# Designing a nanobody against a bacterial DUF1573 domain-containing protein

Target sequence: MMHFKSTPFTGGIKLVVLIAITLVSNSSFAQNEASNENIGSFTFEEEIIDYGTIQQNDNGLRTFKFTNSGYAPIVISKIKTTCGCTVPYYAKKPILPGESSMINIKYATSRVGRFSKAITVISNADISQKRLQIKGNVISNKTVSLNQ

Starting nanobody, numbered sequentially rather than by an antibody scheme: QVQLVETGGGLVQPGGSLRLSCTASGFTVRKYFMNWVRQAPGKGLEWLSGITPDDGDTYYADSVKGRFTISRDNAKNTLYLQMNSLQPDDTAVYFCAKIGVPDDDDDEDLNGNIWGQGTQVTVSS

Modelled complex:
């Protein structure tokens, strides 16, 4: 710590001016608040997709469309689902600010009955574990196909 | 201690070029999504460019595509932004940033974003 005690540099007139300039620059604490805004944000068209009542083995593919409404790229690292769901597609490259993309979910509609499944999108966005939902009711084929 | 330090800003005439450097301490730039962001006077933050971990794929905002080039030197642990054809509306404070990307296995390491202190670029005739 000898530098702090032994630095009464006699060129200090210029140092005083530099210190005043650096004190103005040290108002950068206000700039730290601006840095908090550089984060991606999901804006989904729908966060819950209701299949409604569908026939057994009907098309289980549904699409969650979103835009990055934030100010930094979003990178999706993983999408967690429960049994009965697969994720055929999501963007592996960064989704840039203002860019739109999609996540495809496929529910196994061979499974008869009501369902409600959570989908968790893990990313670097402001909500790092974004929850989406699919729900619906799959009815058996044997009572409906004869009248169609 | 993790830190990013930008250098290479300054005053340049319209049409000129500048190369910004960003040296990282406390982490390896190759392992993270590294980015350049700027803030013009009175404006919000504008993401400019990014380079992906390992593979090094590069991405650019439309406003700078074709004029700016991001690169990194893994041996020097340093990120660069080559800025060509600069215009007055490129005047801003330029920040380098590590954007955290959660991983199932390693989410304890640098989950949050890391920012440099910024370097001033002024384009004026």
């Amino acid at each position: 710590m000898m530098h702090f005690k032994s630095t009464p540099f006699t060129g200090g007139i210029k140092l005083v001016v530099l210190i005043a300039i650096t004190l103005v620059s040290n108002s950068s604490f206000a700039q730290n608040e601006a840095s908090n805004e550089n984060i991606g944000s999901f804006t989904f068209e729908e966060e819950i997709i209701d299949y409604g009542t569908i026939q057994q083995n009907d098309n289980g593919l549904r699409t969650f469309k979103f835009t990055n409404s934030g100010y930094a790229p979003i990178v999706i690292s993983k999408i967690k689902t429960t049994c009965g769901c697969t994720v055929p597609y999501y963007a592996k490259k960064p989704i840039l600010p203002g860019e739109s993309s999609m996540i495809n979910i496929k529910y196994a509609t061979s499974r008869v009955g009501r369902f409600s499944k959570a989908i968790t999108v893990i990313s670097n966005a402001d909500i790092s574990q974004k929850r989406l939902q699919i729900k619906g009711n799959v009815i058996s084929n044997k009572t409906v196909s004869l009248n169609q | 201690q993790v830190q990013l330090v930008e250098t290479g800003g300054g005053l340049v005439q319209p049409g000129g070029s500048l190369r910004l450097s960003c040296t990282a301490s406390g982490f390896t730039v190759r392992k993270y999504f590294m980015n350049w962001v700027r803030q013009a006077p009175g404006k919000g933050l504008e993401w400019l460019s990014g380079i992906t971990p390992d593979d090094g794929d590069t991405y650019y905002a439309d406003s700078v595509k074709g004029r700016f080039t991001i690169s990194r030197d893994n041996a020097k642990n340093t990120l660069y932004l080559q800025m060509n054809s600069l215009q007055p509306d490129d005047t801003a404070v330029y920040f380098c940033a590590k954007i955290g990307v959660p991983d199932d296995d390693d989410d304890e390491d640098l989950n949050g974003n890391i920012w440099g202190q910024g370097t001033q670029v002024t384009v004026s005739s």

All structures and outcomes here come from a prediction model and its scoring of the interface, without experimental confirmation.

## Design 1

Problem: The starting nanobody is the first baseline. What do Gly100 to His and Pro102 to Ala, both in CDR3, do to it?

Solution: The design ranks lower, and the baseline stays. Gly100 only grazes target Asn124, while Pro102 rests against target Ile122 and Ser123 and makes a backbone hydrogen bond to target Ser77. The variant has no reliable predicted placement. Glycine and proline both shape loops, so replacing them may distort CDR3.

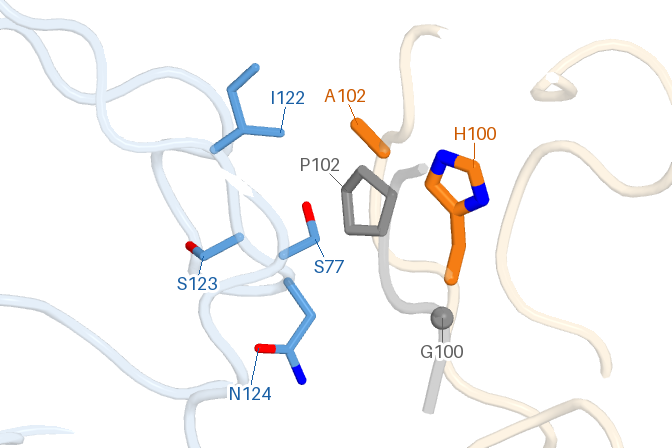
Gly100 to His and Pro102 to Ala near target Ser77, Ile122, Ser123 and Asn124, with old side chains gray, new ones orange and target residues blue. Throughout, dashed lines are the polar contacts of just the one model drawn; only those that persist from model to model count as bonds in the text.

## Design 2

Problem: How does Thr52 to Asp in CDR2 fare alongside Asn113 to Asp in CDR3?

Solution: The pair is predicted to destabilize the complex greatly and is dropped. Thr52 lies against target Pro94, whereas Asn113 has no consistent partner. The model cannot place the variant with confidence. A charge beside the nonpolar proline ring may be costly, though either substitution could be responsible.

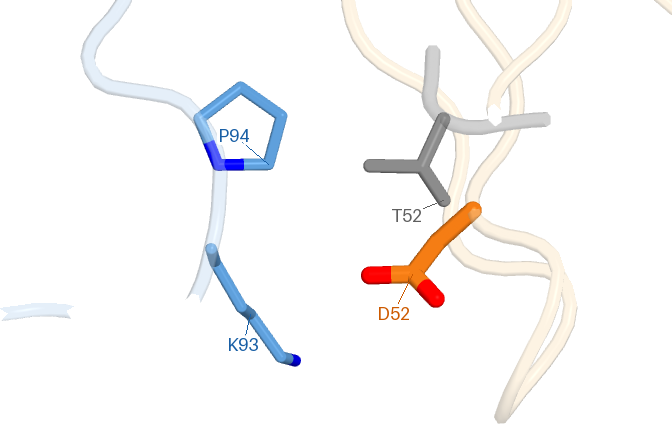
Thr52 to Asp beside target Lys93 and Pro94.

## Design 3

Problem: What follows from Phe33 to Trp in CDR1 and Val101 to Thr in CDR3?

Solution: This design is far inferior by the score. In the baseline, which stands, Phe33 covers target Pro73, Val75 and Pro94, and Val101 meets target Val75 and Ser77. No dependable arrangement emerges for the variant. Tryptophan may crowd this hydrophobic patch, or threonine may be too polar for it.

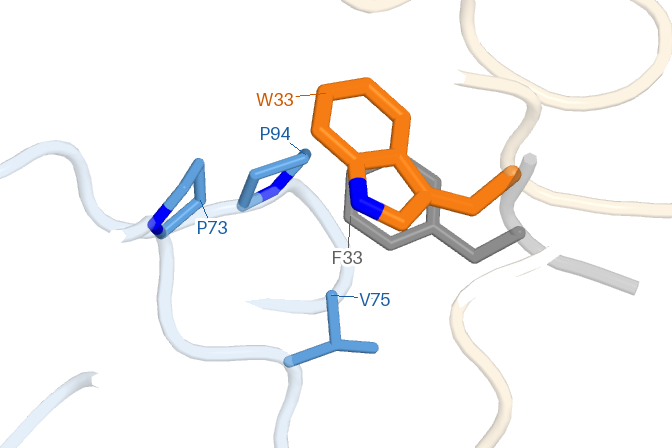
Phe33 to Trp with target Pro73, Val75 and Pro94.

## Design 4

Problem: What is the effect of Tyr59 to Glu in CDR2?

Solution: The design ranks far lower and is discarded. Tyr59 lies across target Pro94 and Leu96, and with glutamate the binding mode becomes uncertain. A carboxylate is probably a poor replacement for an aromatic ring on these nonpolar residues.

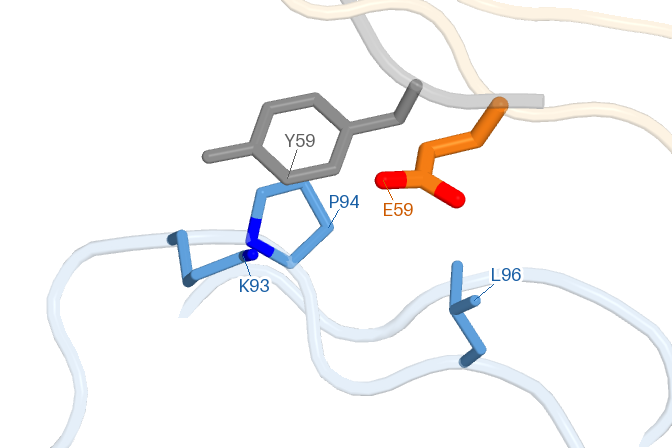
Tyr59 to Glu near target Lys93, Pro94 and Leu96.

## Design 5

Problem: How do Asn35 to Glu in CDR1 and Tyr59 to Phe in CDR2 compare with the baseline?

Solution: They are far inferior by the score, and neither is kept. Asn35 makes no regular target contact, and Tyr59 meets target Pro94 and Leu96. Phenylalanine preserves the ring, yet the variant lacks a trustworthy fit. The missing hydroxyl or the new charge could be the cause.

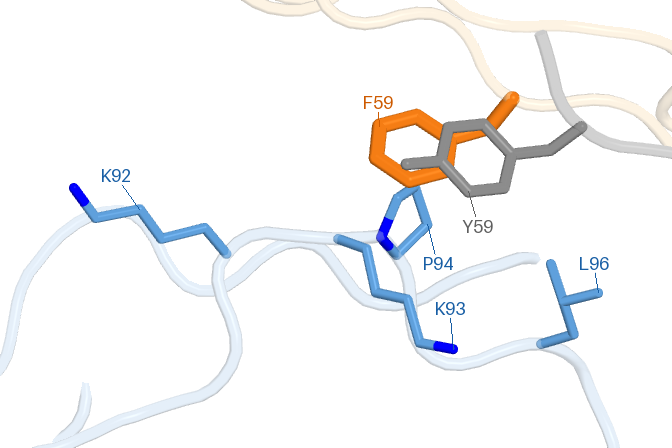
Tyr59 to Phe with target Lys92, Lys93, Pro94 and Leu96.

## Design 6

Problem: What happens with Asp106 to Glu and Asp109 to Leu in CDR3?

Solution: The pair is predicted to stabilize the complex and enters the baseline. Neither position holds a lasting target contact before or after. However, the nanobody shifts, and its Asp104 adds a salt bridge to target Lys80. The benefit may be indirect, through loop shape, and cannot be assigned to one substitution.

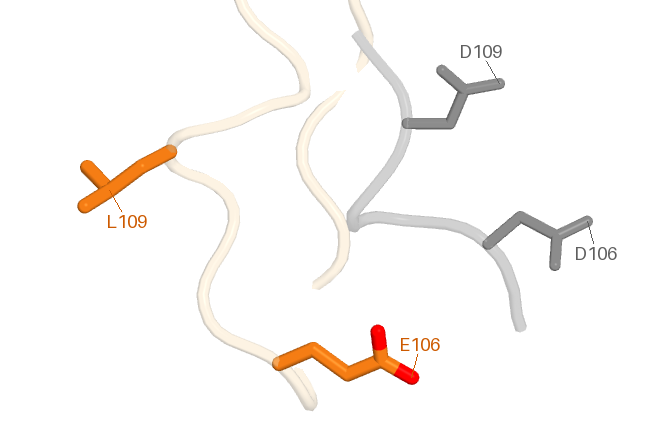
Asp106 to Glu and Asp109 to Leu, with the old binder laid onto the new pose.

## Design 7

Problem: Where does a design with Val101 to Tyr and Asn113 to His, both in CDR3, rank?

Solution: It ranks lower and is set aside. Tyr101 retains valine's contacts with target Val75, Ser77 and Asn124 but loses Ser123. His113 brushes target Asn38 and Asn124, and framework Leu45 gains a backbone hydrogen bond to target Glu37. These additions may fail to offset a poorer fit of the bulky ring.

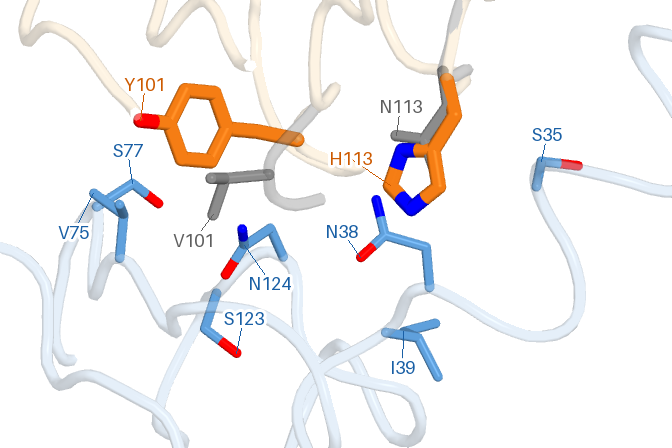
Val101 to Tyr and Asn113 to His near target Asn38, Val75, Ser77, Ser123 and Asn124, with the old binder laid onto the new pose.

## Design 8

Problem: What comes of pairing Phe33 to Val in CDR1 with Tyr59 to Phe in CDR2?

Solution: Strong destabilization of the complex is predicted, so the baseline holds. There, Phe33 contacts target Pro73, Val75 and Pro94, and Tyr59 contacts target Lys93, Pro94 and Leu96. The variant's position is unresolved. Valine may be too short to span its patch, but Phe59 could also contribute.

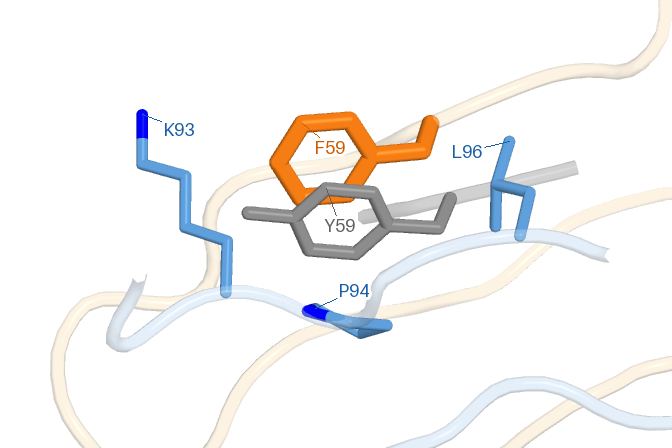
Tyr59 to Phe beside target Lys93, Pro94 and Leu96.

## Design 9

Problem: How does the nanobody respond to Tyr59 to Ile in CDR2 and Ile114 to Glu in CDR3?

Solution: It ranks far lower, and both substitutions are dropped. Tyr59 leans on target Lys93, Pro94 and Leu96, while Ile114 has no stable target contact. No convincing complex is modelled afterward. Branched isoleucine may not reproduce the ring's flat surface, and Glu114 might disturb the base of CDR3.

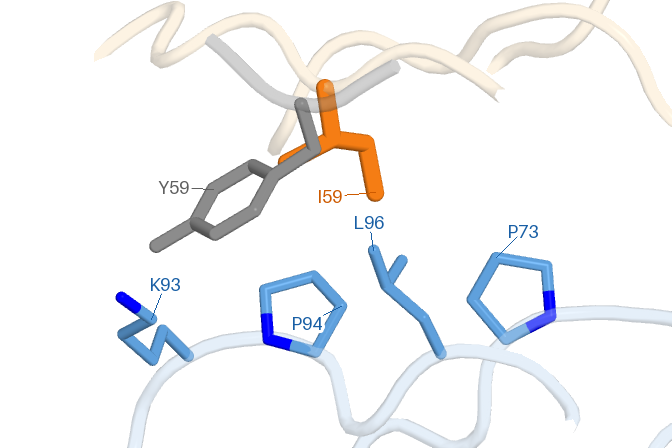
Tyr59 to Ile among target Pro73, Lys93, Pro94 and Leu96.

## Design 10

Problem: What do Ile99 to Gln and Val101 to Ser do in CDR3?

Solution: By the score, the result is far inferior and is not kept. Ile99 sits against target Asn124, and Val101 against target Val75, Ser77, Ser123 and Asn124. The polar replacements leave the docking uncertain. Despite its serines and asparagine, this surface seems to favor nonpolar packing.

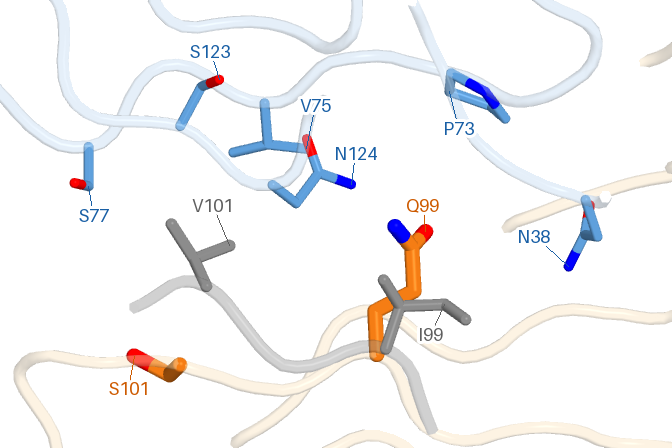
Ile99 to Gln and Val101 to Ser near target Val75, Ser77, Ser123 and Asn124, with the variant laid onto the earlier pose.

## Design 11

Problem: How does Asp104 to Pro in CDR3 fare?

Solution: It is superior by the score and becomes the baseline. Asp104 forms salt bridges with target Lys78 and Lys80, whereas Pro104 merely skims target Gln129. Binder Asp103 now settles against target Lys78, and Val101 loses target Asn124. The contacts alone do not explain the gain, but proline may stiffen the loop in a useful shape.

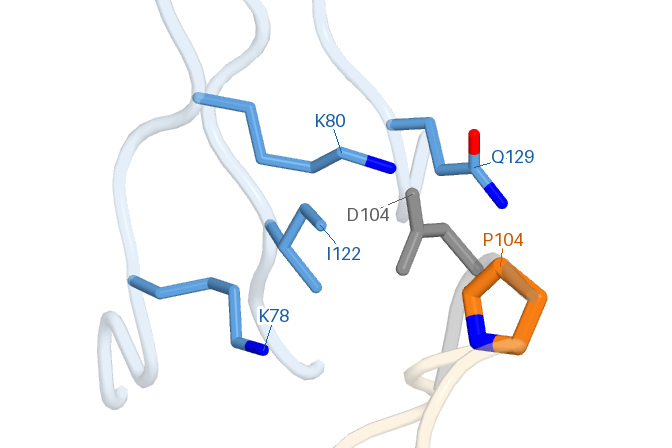
Asp104 to Pro with target Lys78, Lys80, Ile122 and Gln129.

## Design 12

Problem: What is the effect of Phe33 to Leu in CDR1?

Solution: Leucine is predicted to destabilize the complex severely, so phenylalanine stays. Without the ring over target Pro73, Val75 and Pro94, the model finds no reliable orientation. Hydrophobicity alone seems insufficient, perhaps because aromatic faces stack well against prolines.

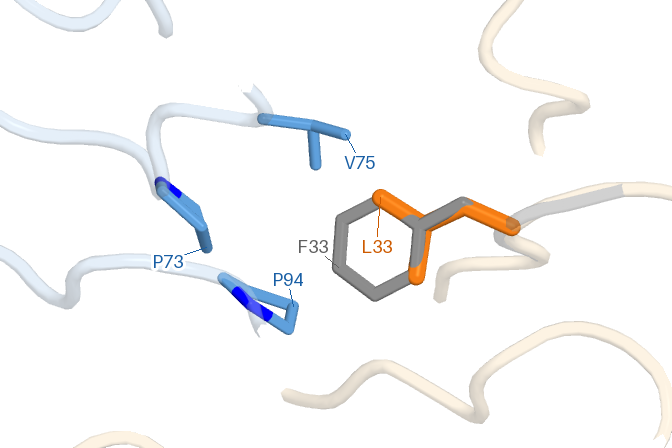
Phe33 to Leu near target Pro73, Val75 and Pro94, with the variant laid onto the earlier pose.

## Design 13

Problem: What happens when CDR3 takes Val101 to Gly and Glu106 to Asp?

Solution: The design ranks far lower, leaving the baseline unchanged. Val101 nestles among target Val75, Ser77, Ile122 and Ser123, while Glu106 just reaches target Lys78. The variant cannot be placed securely. Losing valine's packing is the likelier cause, although the substitutions are not separated.

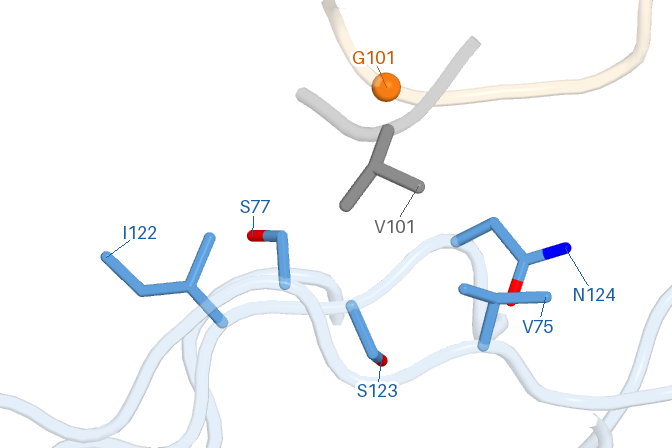
Val101 to Gly near target Val75, Ser77, Ile122 and Ser123, with the variant laid onto the earlier pose.

## Design 14

Problem: What follows from Gly112 to Arg and Asn113 to Thr in CDR3?

Solution: This design ranks higher, and both substitutions join the baseline. Neither position engages the target consistently before or after, and binder Asp103 loses its packing against target Lys78. These contacts do not account for the improvement, which might reflect a more restrained loop.

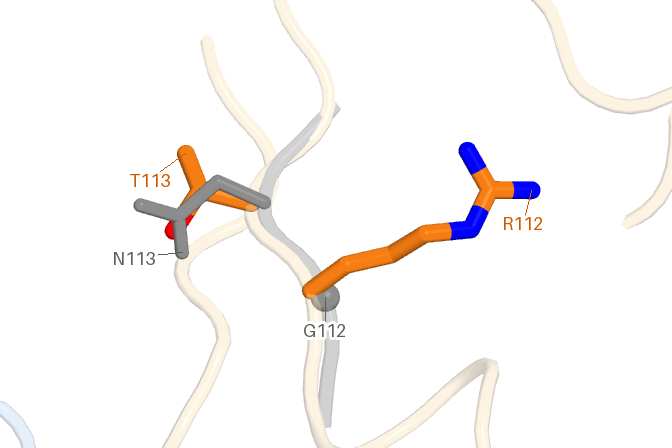
Gly112 to Arg and Asn113 to Thr, with the old binder laid onto the new pose.

## Design 15

Problem: How do Val101 to Tyr and Asp105 to Pro in CDR3 compare with the baseline?

Solution: They are far inferior by the score and are rejected. Tyr101 keeps target Val75 and Ser77 but trades Ile122 and Ser123 for Asn124. Pro105 gives up aspartate's salt bridge to target Lys80, and binder Glu106 loses its own to target Lys78. Lost charge pairing may compound an awkward tyrosine fit.

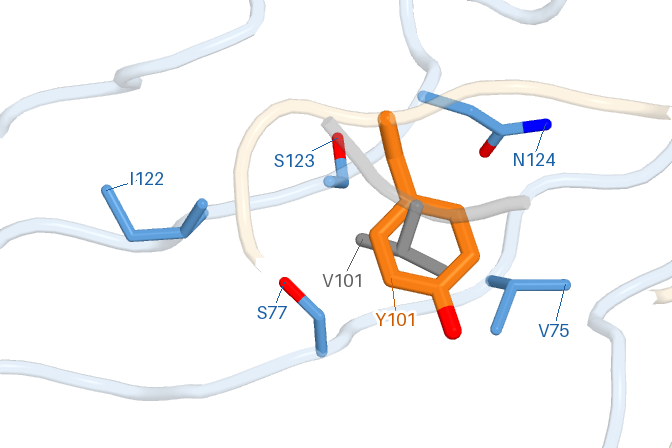
Val101 to Tyr among target Val75, Ser77, Ile122, Ser123 and Asn124.

## Design 16

Problem: What does Phe33 to Tyr do in CDR1?

Solution: It is predicted to destabilize the complex and is not adopted. Tyr33 keeps target Val75 and Pro94 but loses Pro73, and the nanobody shifts. Binder Trp47, Pro102 and Asp103 gain target Pro97, Asn124 and Lys78, respectively, while Ile99 loses target Asn124 and Val101 loses target Ile122. The added hydroxyl may sit poorly on the nonpolar patch.

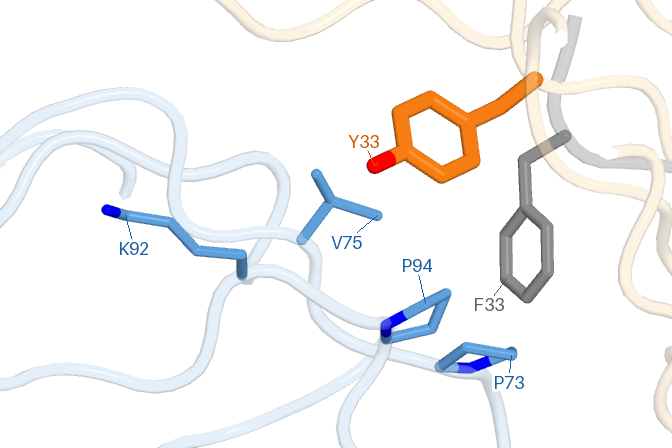
Phe33 to Tyr with target Pro73, Val75, Lys92 and Pro94.

## The overall best and what the predictions favor

Design 14 is the best and ranks far higher than the start. It carries Asp104 to Pro, Asp106 to Glu, Asp109 to Leu, Gly112 to Arg and Asn113 to Thr.

Final sequence: QVQLVETGGGLVQPGGSLRLSCTASGFTVRKYFMNWVRQAPGKGLEWLSGITPDDGDTYYADSVKGRFTISRDNAKNTLYLQMNSLQPDDTAVYFCAKIGVPDPDEDELLNRTIWGQGTQVTVSS

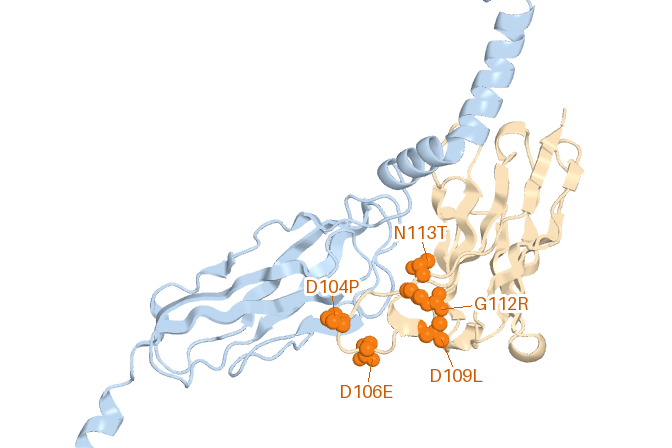
The final complex, with the target pale blue, the binder pale orange and side chains that differ from the start as orange spheres.

The predictions favor aromatic rings on the target's proline-rich patch: binder Phe33 over Pro73, Val75 and Pro94, and binder Tyr59 over Pro94 and Leu96, with small, neutral Thr52 nearby. They also favor aliphatic side chains in CDR3, with Ile99 against target Asn124 and compact Val101 among target Val75, Ser77, Ile122 and Ser123. Framework Val37 and Leu45 meet target Asn38, and Trp47 meets target Ala72 and Pro73, though no alternatives are tested there.

Acidic binder residues complement the target's lysines in the final model: Asp57 pairs with Lys93, Asp103 and Glu106 with Lys78, and Asp105 with Lys80.

The predictions argue against replacing binder Phe33, Tyr59 or Val101, even conservatively, although Val101 is only changed alongside other residues. Paired substitutions also suggest caution at Thr52, Ile99, Gly100, Pro102 and Asp105. Every predicted gain comes from CDR3 substitutions outside the hydrophobic contact patch.